Q: A histidine on a strand, amid a site made mostly of loops, marks the surface in question on a bacterial RelE/StbE family addiction module toxin. The binder is a nanobody.

Target: MLQIHFSKQFKKDYKKILKNKKVLKRLQEVISILAQNKELDKNCYPHFLKGKYQKYQECHVLPDLLLIYRIDNNKLILYLIRISSHSEIFE

Starting nanobody: QVQLQESGGGLVQPGGSLRLSCAASGSISGFYYNGWYRQAPGKQRELVAAIFSGGQTYYADSVKGRFTISRDNAKNTVYLQMNSLKPEDTAVYYCTARQKGVLVSYWGQGTQVTVSS

Structure prediction before any mutation:
């Protein structure tokens, strides 16, 4: 079981989700699988990001909702970085 | 780099059909995700349909059974077949795509769909 670390940005994003119990339940399911260091279902389409974000992975919690995370197997930490919808444009 | 362009919008009567096209300037085989969003006046942009490279599709509840998303790799085009159109389907429709490893989504400029008698 990995220790979970929540970034400042993740905490902000999470507050927006608390209102939607269905979305929250799905997010908690995904986080639970990751914290056990288990593989996500292929329908989440987990993948590594490129370039300056190459330590990070991204997956679909829902078709419109993405989770960005990083796993440190040396420290046994799951870093939760942010949750965002597809409609948002990243720099 | 990659440009997406929607076409096929227009004015249609309730119960009618339209087929939206999203043409990519490059090969669509490099996208793991393609989606159609819509935005009605005064409303937030919402996901209408999505297709993943593995074949999984998603539809908003409001369009299930009426809309179909598909990809044609040979034509570098993603389609949204819209049947049994209703006035509440009136919106600007945007196509989007994502490549693995790229944080940002690619977006088209949008095409207007108006369902009115």

How do they meet?

A: That histidine, the target's His60, touches the nanobody's Tyr32, Tyr33 and Phe52, while CDR3 reaches the target's Leu49, Tyr53 and Phe90. Numbering is sequential along each chain, without an antibody scheme. Every structure and outcome here is a computer prediction, with nothing measured. Each trial alters the best design so far, called the template.

Q: What comes of leucine in place of Phe52 in CDR2, with histidine in place of Arg98 in CDR3?

A: A large predicted loss. Phe52 lies against the target's Tyr45, His60 and Pro63, and Arg98 forms a salt bridge with its Glu58. The variant cannot be placed reliably, and either replacement could be responsible.

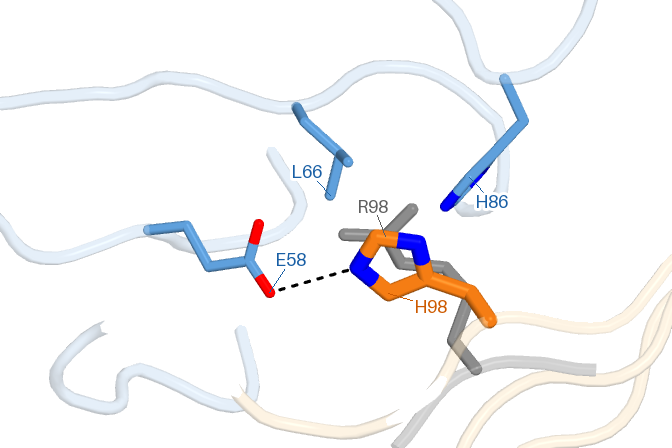
Histidine in place of Arg98, with the old side chain gray, the new one orange, and the target's Glu58, Leu66 and His86 blue. Each close-up shows one of several predicted models, with close polar atoms joined by dashes; the discussion ignores those that don't recur across predictions.

Q: And leucine in place of Gly101, in CDR3?

A: It is predicted to bind more weakly. Gly101 makes a backbone-to-backbone hydrogen bond with the target's Lys50, whereas leucine only rests against that residue. Glycine's flexibility may permit the loop shape this bond needs.

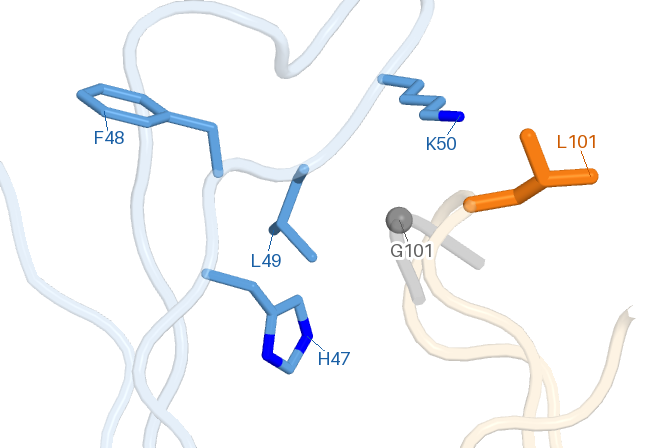
Leucine in place of Gly101, beside the target's His47, Phe48, Leu49 and Lys50.

Q: What about aspartate in place of Gly54 in CDR2, with tyrosine in place of Val104 in CDR3?

A: A predicted gain, and both enter the template. Gly54 bonds to the target's Tyr45 through its backbone; aspartate both hydrogen-bonds to it and presses against it. Val104 grazes the target's Phe90, and tyrosine finds no lasting partner. This points toward aspartate, though the trial doesn't separate the two.

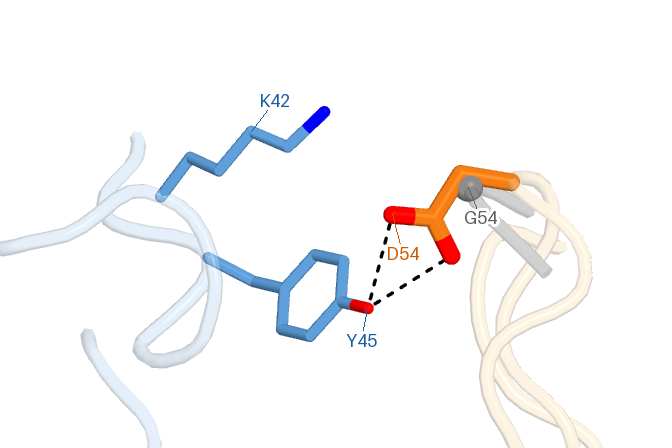
Aspartate in place of Gly54, with the target's Lys42 and Tyr45.

Q: How does valine in place of Ser105, in CDR3, fare?

A: It is predicted to be helpful and is carried forward. Serine's hydrogen bond to the target's His86 gives way to nonpolar contact, and the binder's Arg98 now bonds to that histidine. The benefit plausibly comes from covering the ring while still supplying a polar partner.

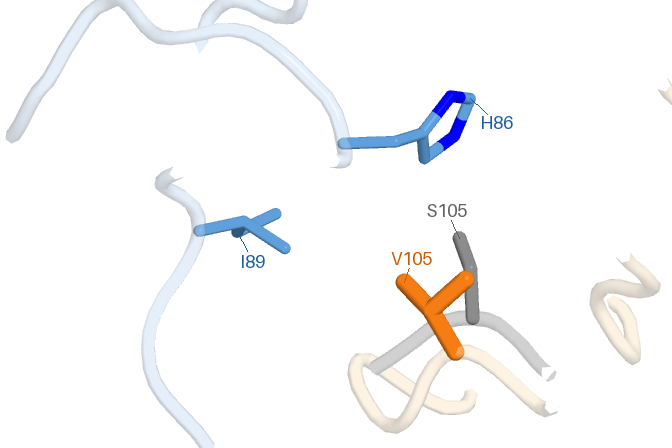
Valine in place of Ser105, near the target's His86 and Ile89.

Q: What of histidine in place of Tyr33 in CDR1, with threonine in place of Asp54?

A: The pair is predicted to bind much more weakly. Tyr33 touches the target's His60 and His86; histidine keeps only the latter, while bonding to the backbone of the target's Pro63. Threonine retains aspartate's contacts but lacks its charge. Either difference could matter.

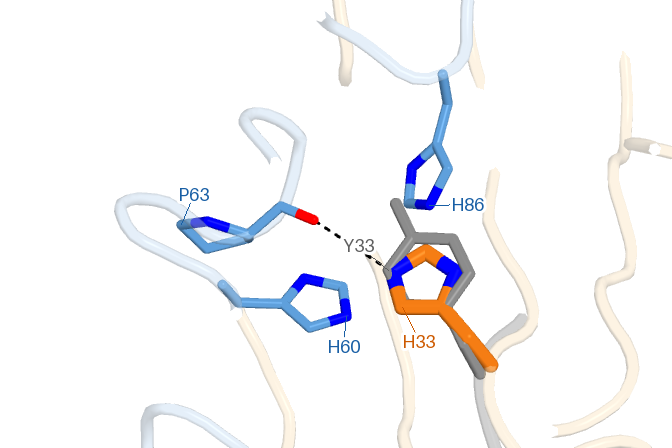
Histidine in place of Tyr33, among the target's His60, Pro63 and His86.

Q: And tryptophan in place of Phe52, with asparagine in place of Gln56, both in CDR2?

A: They are predicted to be harmless, but the template stays. Tryptophan keeps phenylalanine's contacts with the target's Tyr45 and His60 and reaches Pro63. The hydrogen bond from position 56 moves from the target's Asn43 to Tyr45. There seems to be room for a larger ring, without evident reward.

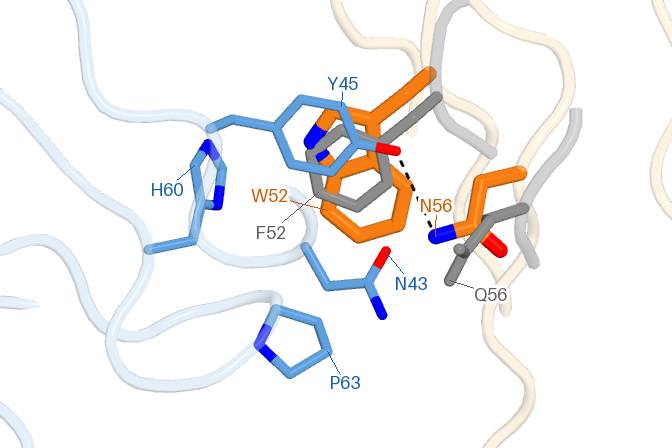
Tryptophan in place of Phe52 and asparagine in place of Gln56, with the target's Asn43, Tyr45, His60 and Pro63.

Q: What happens with glycine in place of Asp54, plus leucine in place of Lys100 in CDR3?

A: There is a predicted loss. Glycine only brushes the target's Tyr45, giving up aspartate's hydrogen bond, while leucine meets the target's His47 as lysine does. The contacts suggest position 54, although lysine's charge may also count.

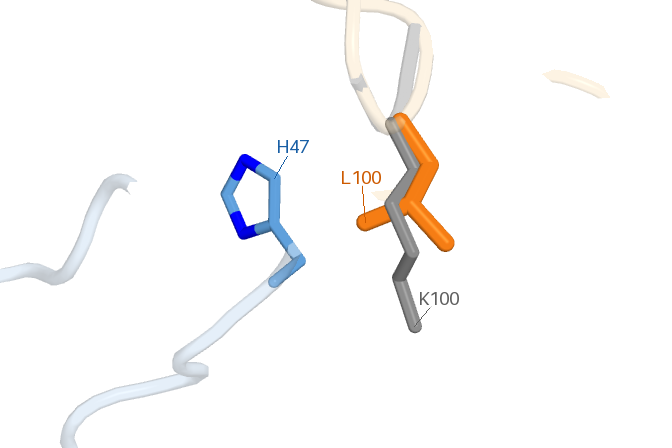
Leucine in place of Lys100, beside the target's His47.

Q: How about leucine in place of Asp54, with histidine in place of Tyr58, also in CDR2?

A: Together they are predicted to be harmful. Leucine cannot supply aspartate's hydrogen bond to the target's Tyr45 and makes no stable contact. Histidine, like tyrosine, sits against the target's Pro63, so the visible damage is again at position 54.

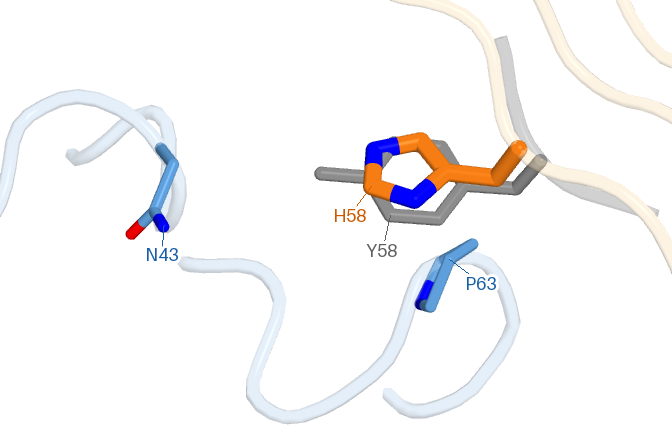
Histidine in place of Tyr58, with the target's Asn43 and Pro63.

Q: And threonine in place of Tyr32 in CDR1, with arginine in place of Leu103 in CDR3?

A: This variant is predicted to bind more weakly. Threonine loses tyrosine's hold on the target's His47 and His60. Arginine gives up leucine's contacts with the target's Leu49, Tyr53 and Glu91, touching Ile68 and bringing its positive charge near the target's Arg82. Lost packing and repulsion could both contribute.

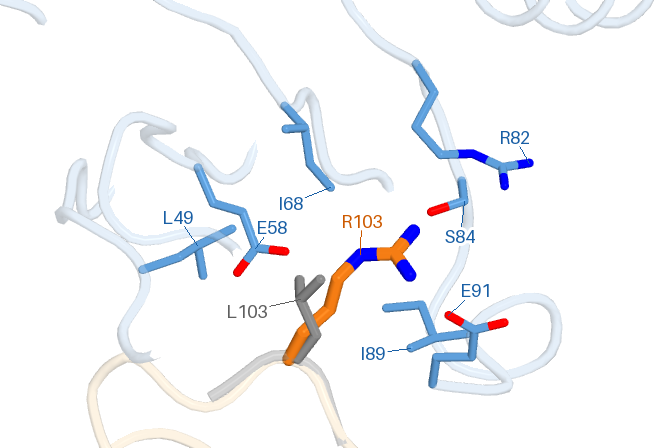
Arginine in place of Leu103, amid target residues including Leu49, Ile68 and Arg82.

Q: What does lysine in place of Tyr32 do?

A: It brings a large predicted loss, with no dependable model of the complex. Tyrosine lies against the target's His47 and His60 and hydrogen-bonds to the latter. A flexible, charged chain presumably cannot stand in for that ring and hydroxyl.

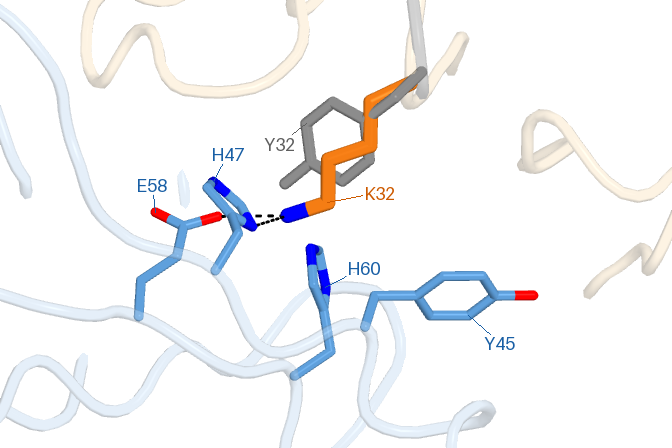
Lysine in place of Tyr32, with the target's Tyr45, His47, Glu58 and His60.

Q: And phenylalanine in place of Tyr33?

A: Predicted binding is about level, so the template keeps tyrosine. Both rings touch the target's His60 and His86, suggesting that this hydroxyl is dispensable.

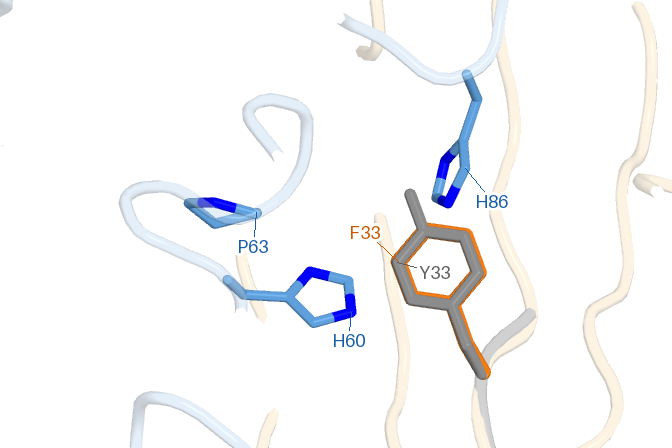
Phenylalanine in place of Tyr33, near the target's His60, Pro63 and His86.

Q: What about serine in place of Asp54, with phenylalanine in place of Tyr58?

A: A predicted loss, which the contacts don't explain. Serine still bonds to the target's Tyr45, and phenylalanine still meets its Pro63. Aspartate's charge or tyrosine's hydroxyl may contribute something less obvious.

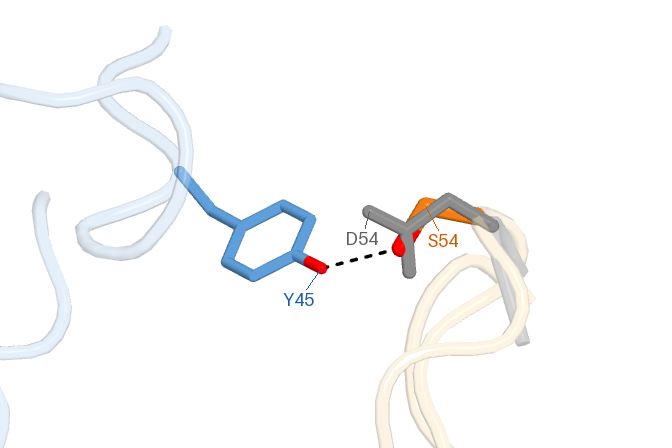
Serine in place of Asp54, beside the target's Tyr45.

Q: How do isoleucine in place of Leu103 and proline in place of Tyr104 fare?

A: They are predicted to be harmful. Isoleucine keeps the target's Leu49 and Tyr53, trading Glu91 for Phe90, and position 104 hardly reaches the target either way. However, the binder's Arg98 loses its hold on the target's His86. Isoleucine's branching or proline's rigidity may reshape CDR3.

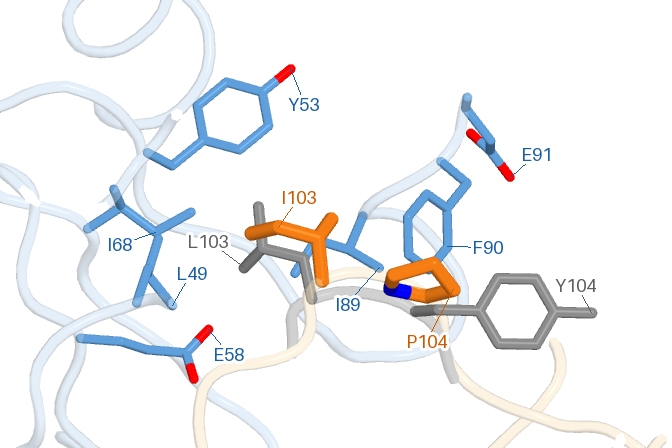
Isoleucine in place of Leu103 and proline in place of Tyr104, with target residues including Leu49, Tyr53 and Phe90.

Q: And lysine in place of Gln56?

A: It is predicted to be harmless, leaving the template as it is. Lysine hydrogen-bonds to the target's Asn43, as glutamine does, and also leans on it. This position appears to accept various polar side chains.

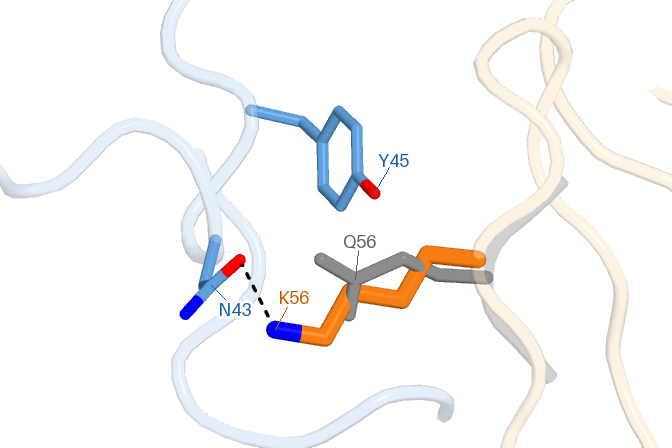
Lysine in place of Gln56, near the target's Asn43 and Tyr45.

Q: What comes of tryptophan in place of Tyr33, with valine in place of Phe52?

A: The design is predicted to bind far more weakly. Tryptophan adds the target's Pro63 to tyrosine's contacts, but valine keeps only Tyr45 and loses His60. The binder's Tyr32 also stops packing against His60, and Arg98 loses its bond to the target's His86. Resizing both side chains may disturb the cluster of rings.

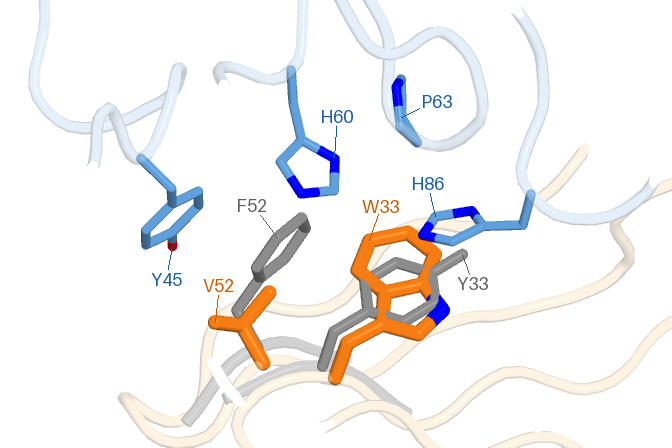
Tryptophan in place of Tyr33 and valine in place of Phe52, with the target's Tyr45, His60, Pro63 and His86.

Q: What about tyrosine in place of Phe52, with phenylalanine in place of Asp54?

A: The predicted loss is large. Tyrosine leaves the target's Tyr45 and hydrogen-bonds to its His60, His86 and Pro63 backbone. Phenylalanine touches Tyr45 without aspartate's bond, and the binder's framework Tyr37 parts from the target's Asp64. The new bonds apparently don't repay what is displaced.

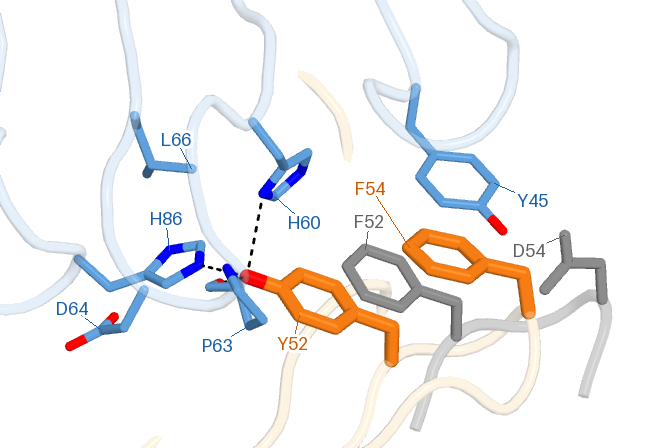
Tyrosine in place of Phe52 and phenylalanine in place of Asp54, with target residues including Tyr45, His60, Asp64 and His86.

Q: And phenylalanine in place of Tyr32, with arginine in place of Tyr58?

A: That is predicted to be very harmful, and no trustworthy arrangement emerges. Phenylalanine lacks the hydroxyl for bonding to the target's His60, and arginine removes the ring lying on its Pro63. The trial cannot divide the blame.

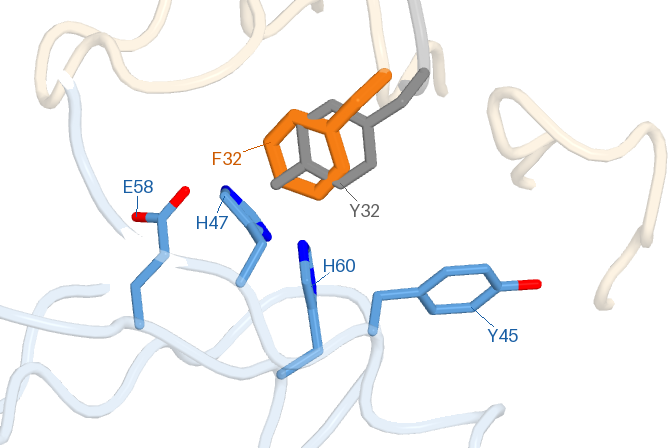
Phenylalanine in place of Tyr32, with the target's Tyr45, His47, Glu58 and His60.

Q: What of phenylalanine in place of Tyr33, with methionine in place of Leu103?

A: The pair is predicted to bind more tightly and becomes the template. Phenylalanine preserves contact with the target's His60 and His86. Methionine keeps the target's Leu49 and Tyr53 and exchanges Glu91 for Phe90, which the binder's Arg98 now touches too. Since phenylalanine alone is neutral, methionine probably supplies the gain. Isoleucine reaches the same three residues in a losing pair, so the finer fit of an unbranched chain may matter.

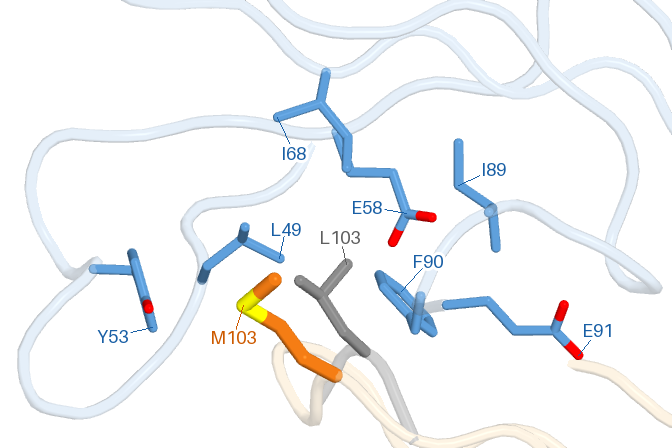
Methionine in place of Leu103, amid target residues including Leu49, Tyr53 and Phe90.

Q: Which design is best overall?

A: This one, carrying Phe33, Asp54, Met103, Tyr104 and Val105, with a large predicted gain over the start and a confidently modelled interface.

Final nanobody: QVQLQESGGGLVQPGGSLRLSCAASGSISGFYFNGWYRQAPGKQRELVAAIFSDGQTYYADSVKGRFTISRDNAKNTVYLQMNSLKPEDTAVYYCTARQKGVMYVYWGQGTQVTVSS

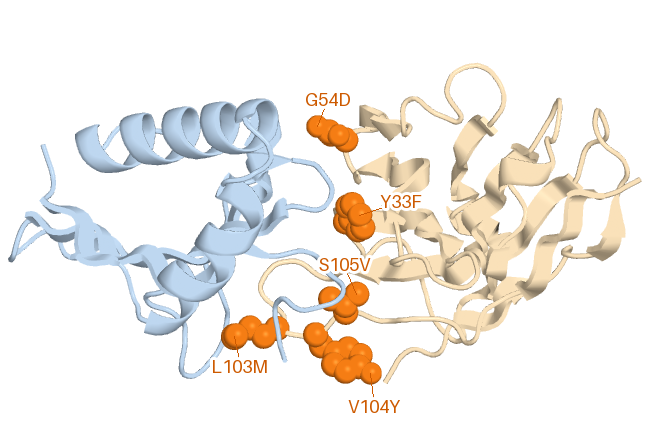
The whole final complex, with the target pale blue, the binder pale orange, and side chains that differ from the start as orange spheres.

Q: So what does this target want from a binder?

A: The predictions favor aromatic rings around the target's His60: tyrosine at binder position 32, phenylalanine or tyrosine at 33, and phenylalanine or perhaps tryptophan at 52. Aspartate is preferred at 54, against the target's Tyr45, although it never changes alone. Position 56 tolerates several polar residues.

In CDR3, they favor Arg98 paired with the target's Glu58, glycine at 101 for the backbone bond, methionine at 103 on the hydrophobic patch, and valine at 105 against the target's His86. The binder's Tyr58 and framework Tyr37 and Leu47 cover the target's Pro63 and Asp64, though the framework is untested.

They argue against lysine at 32 and leucine at 101. Less certainly, because the evidence comes from paired replacements, they also disfavor aliphatic residues at 52, histidine or tryptophan at 33, arginine at 58 or 103, and proline at 104.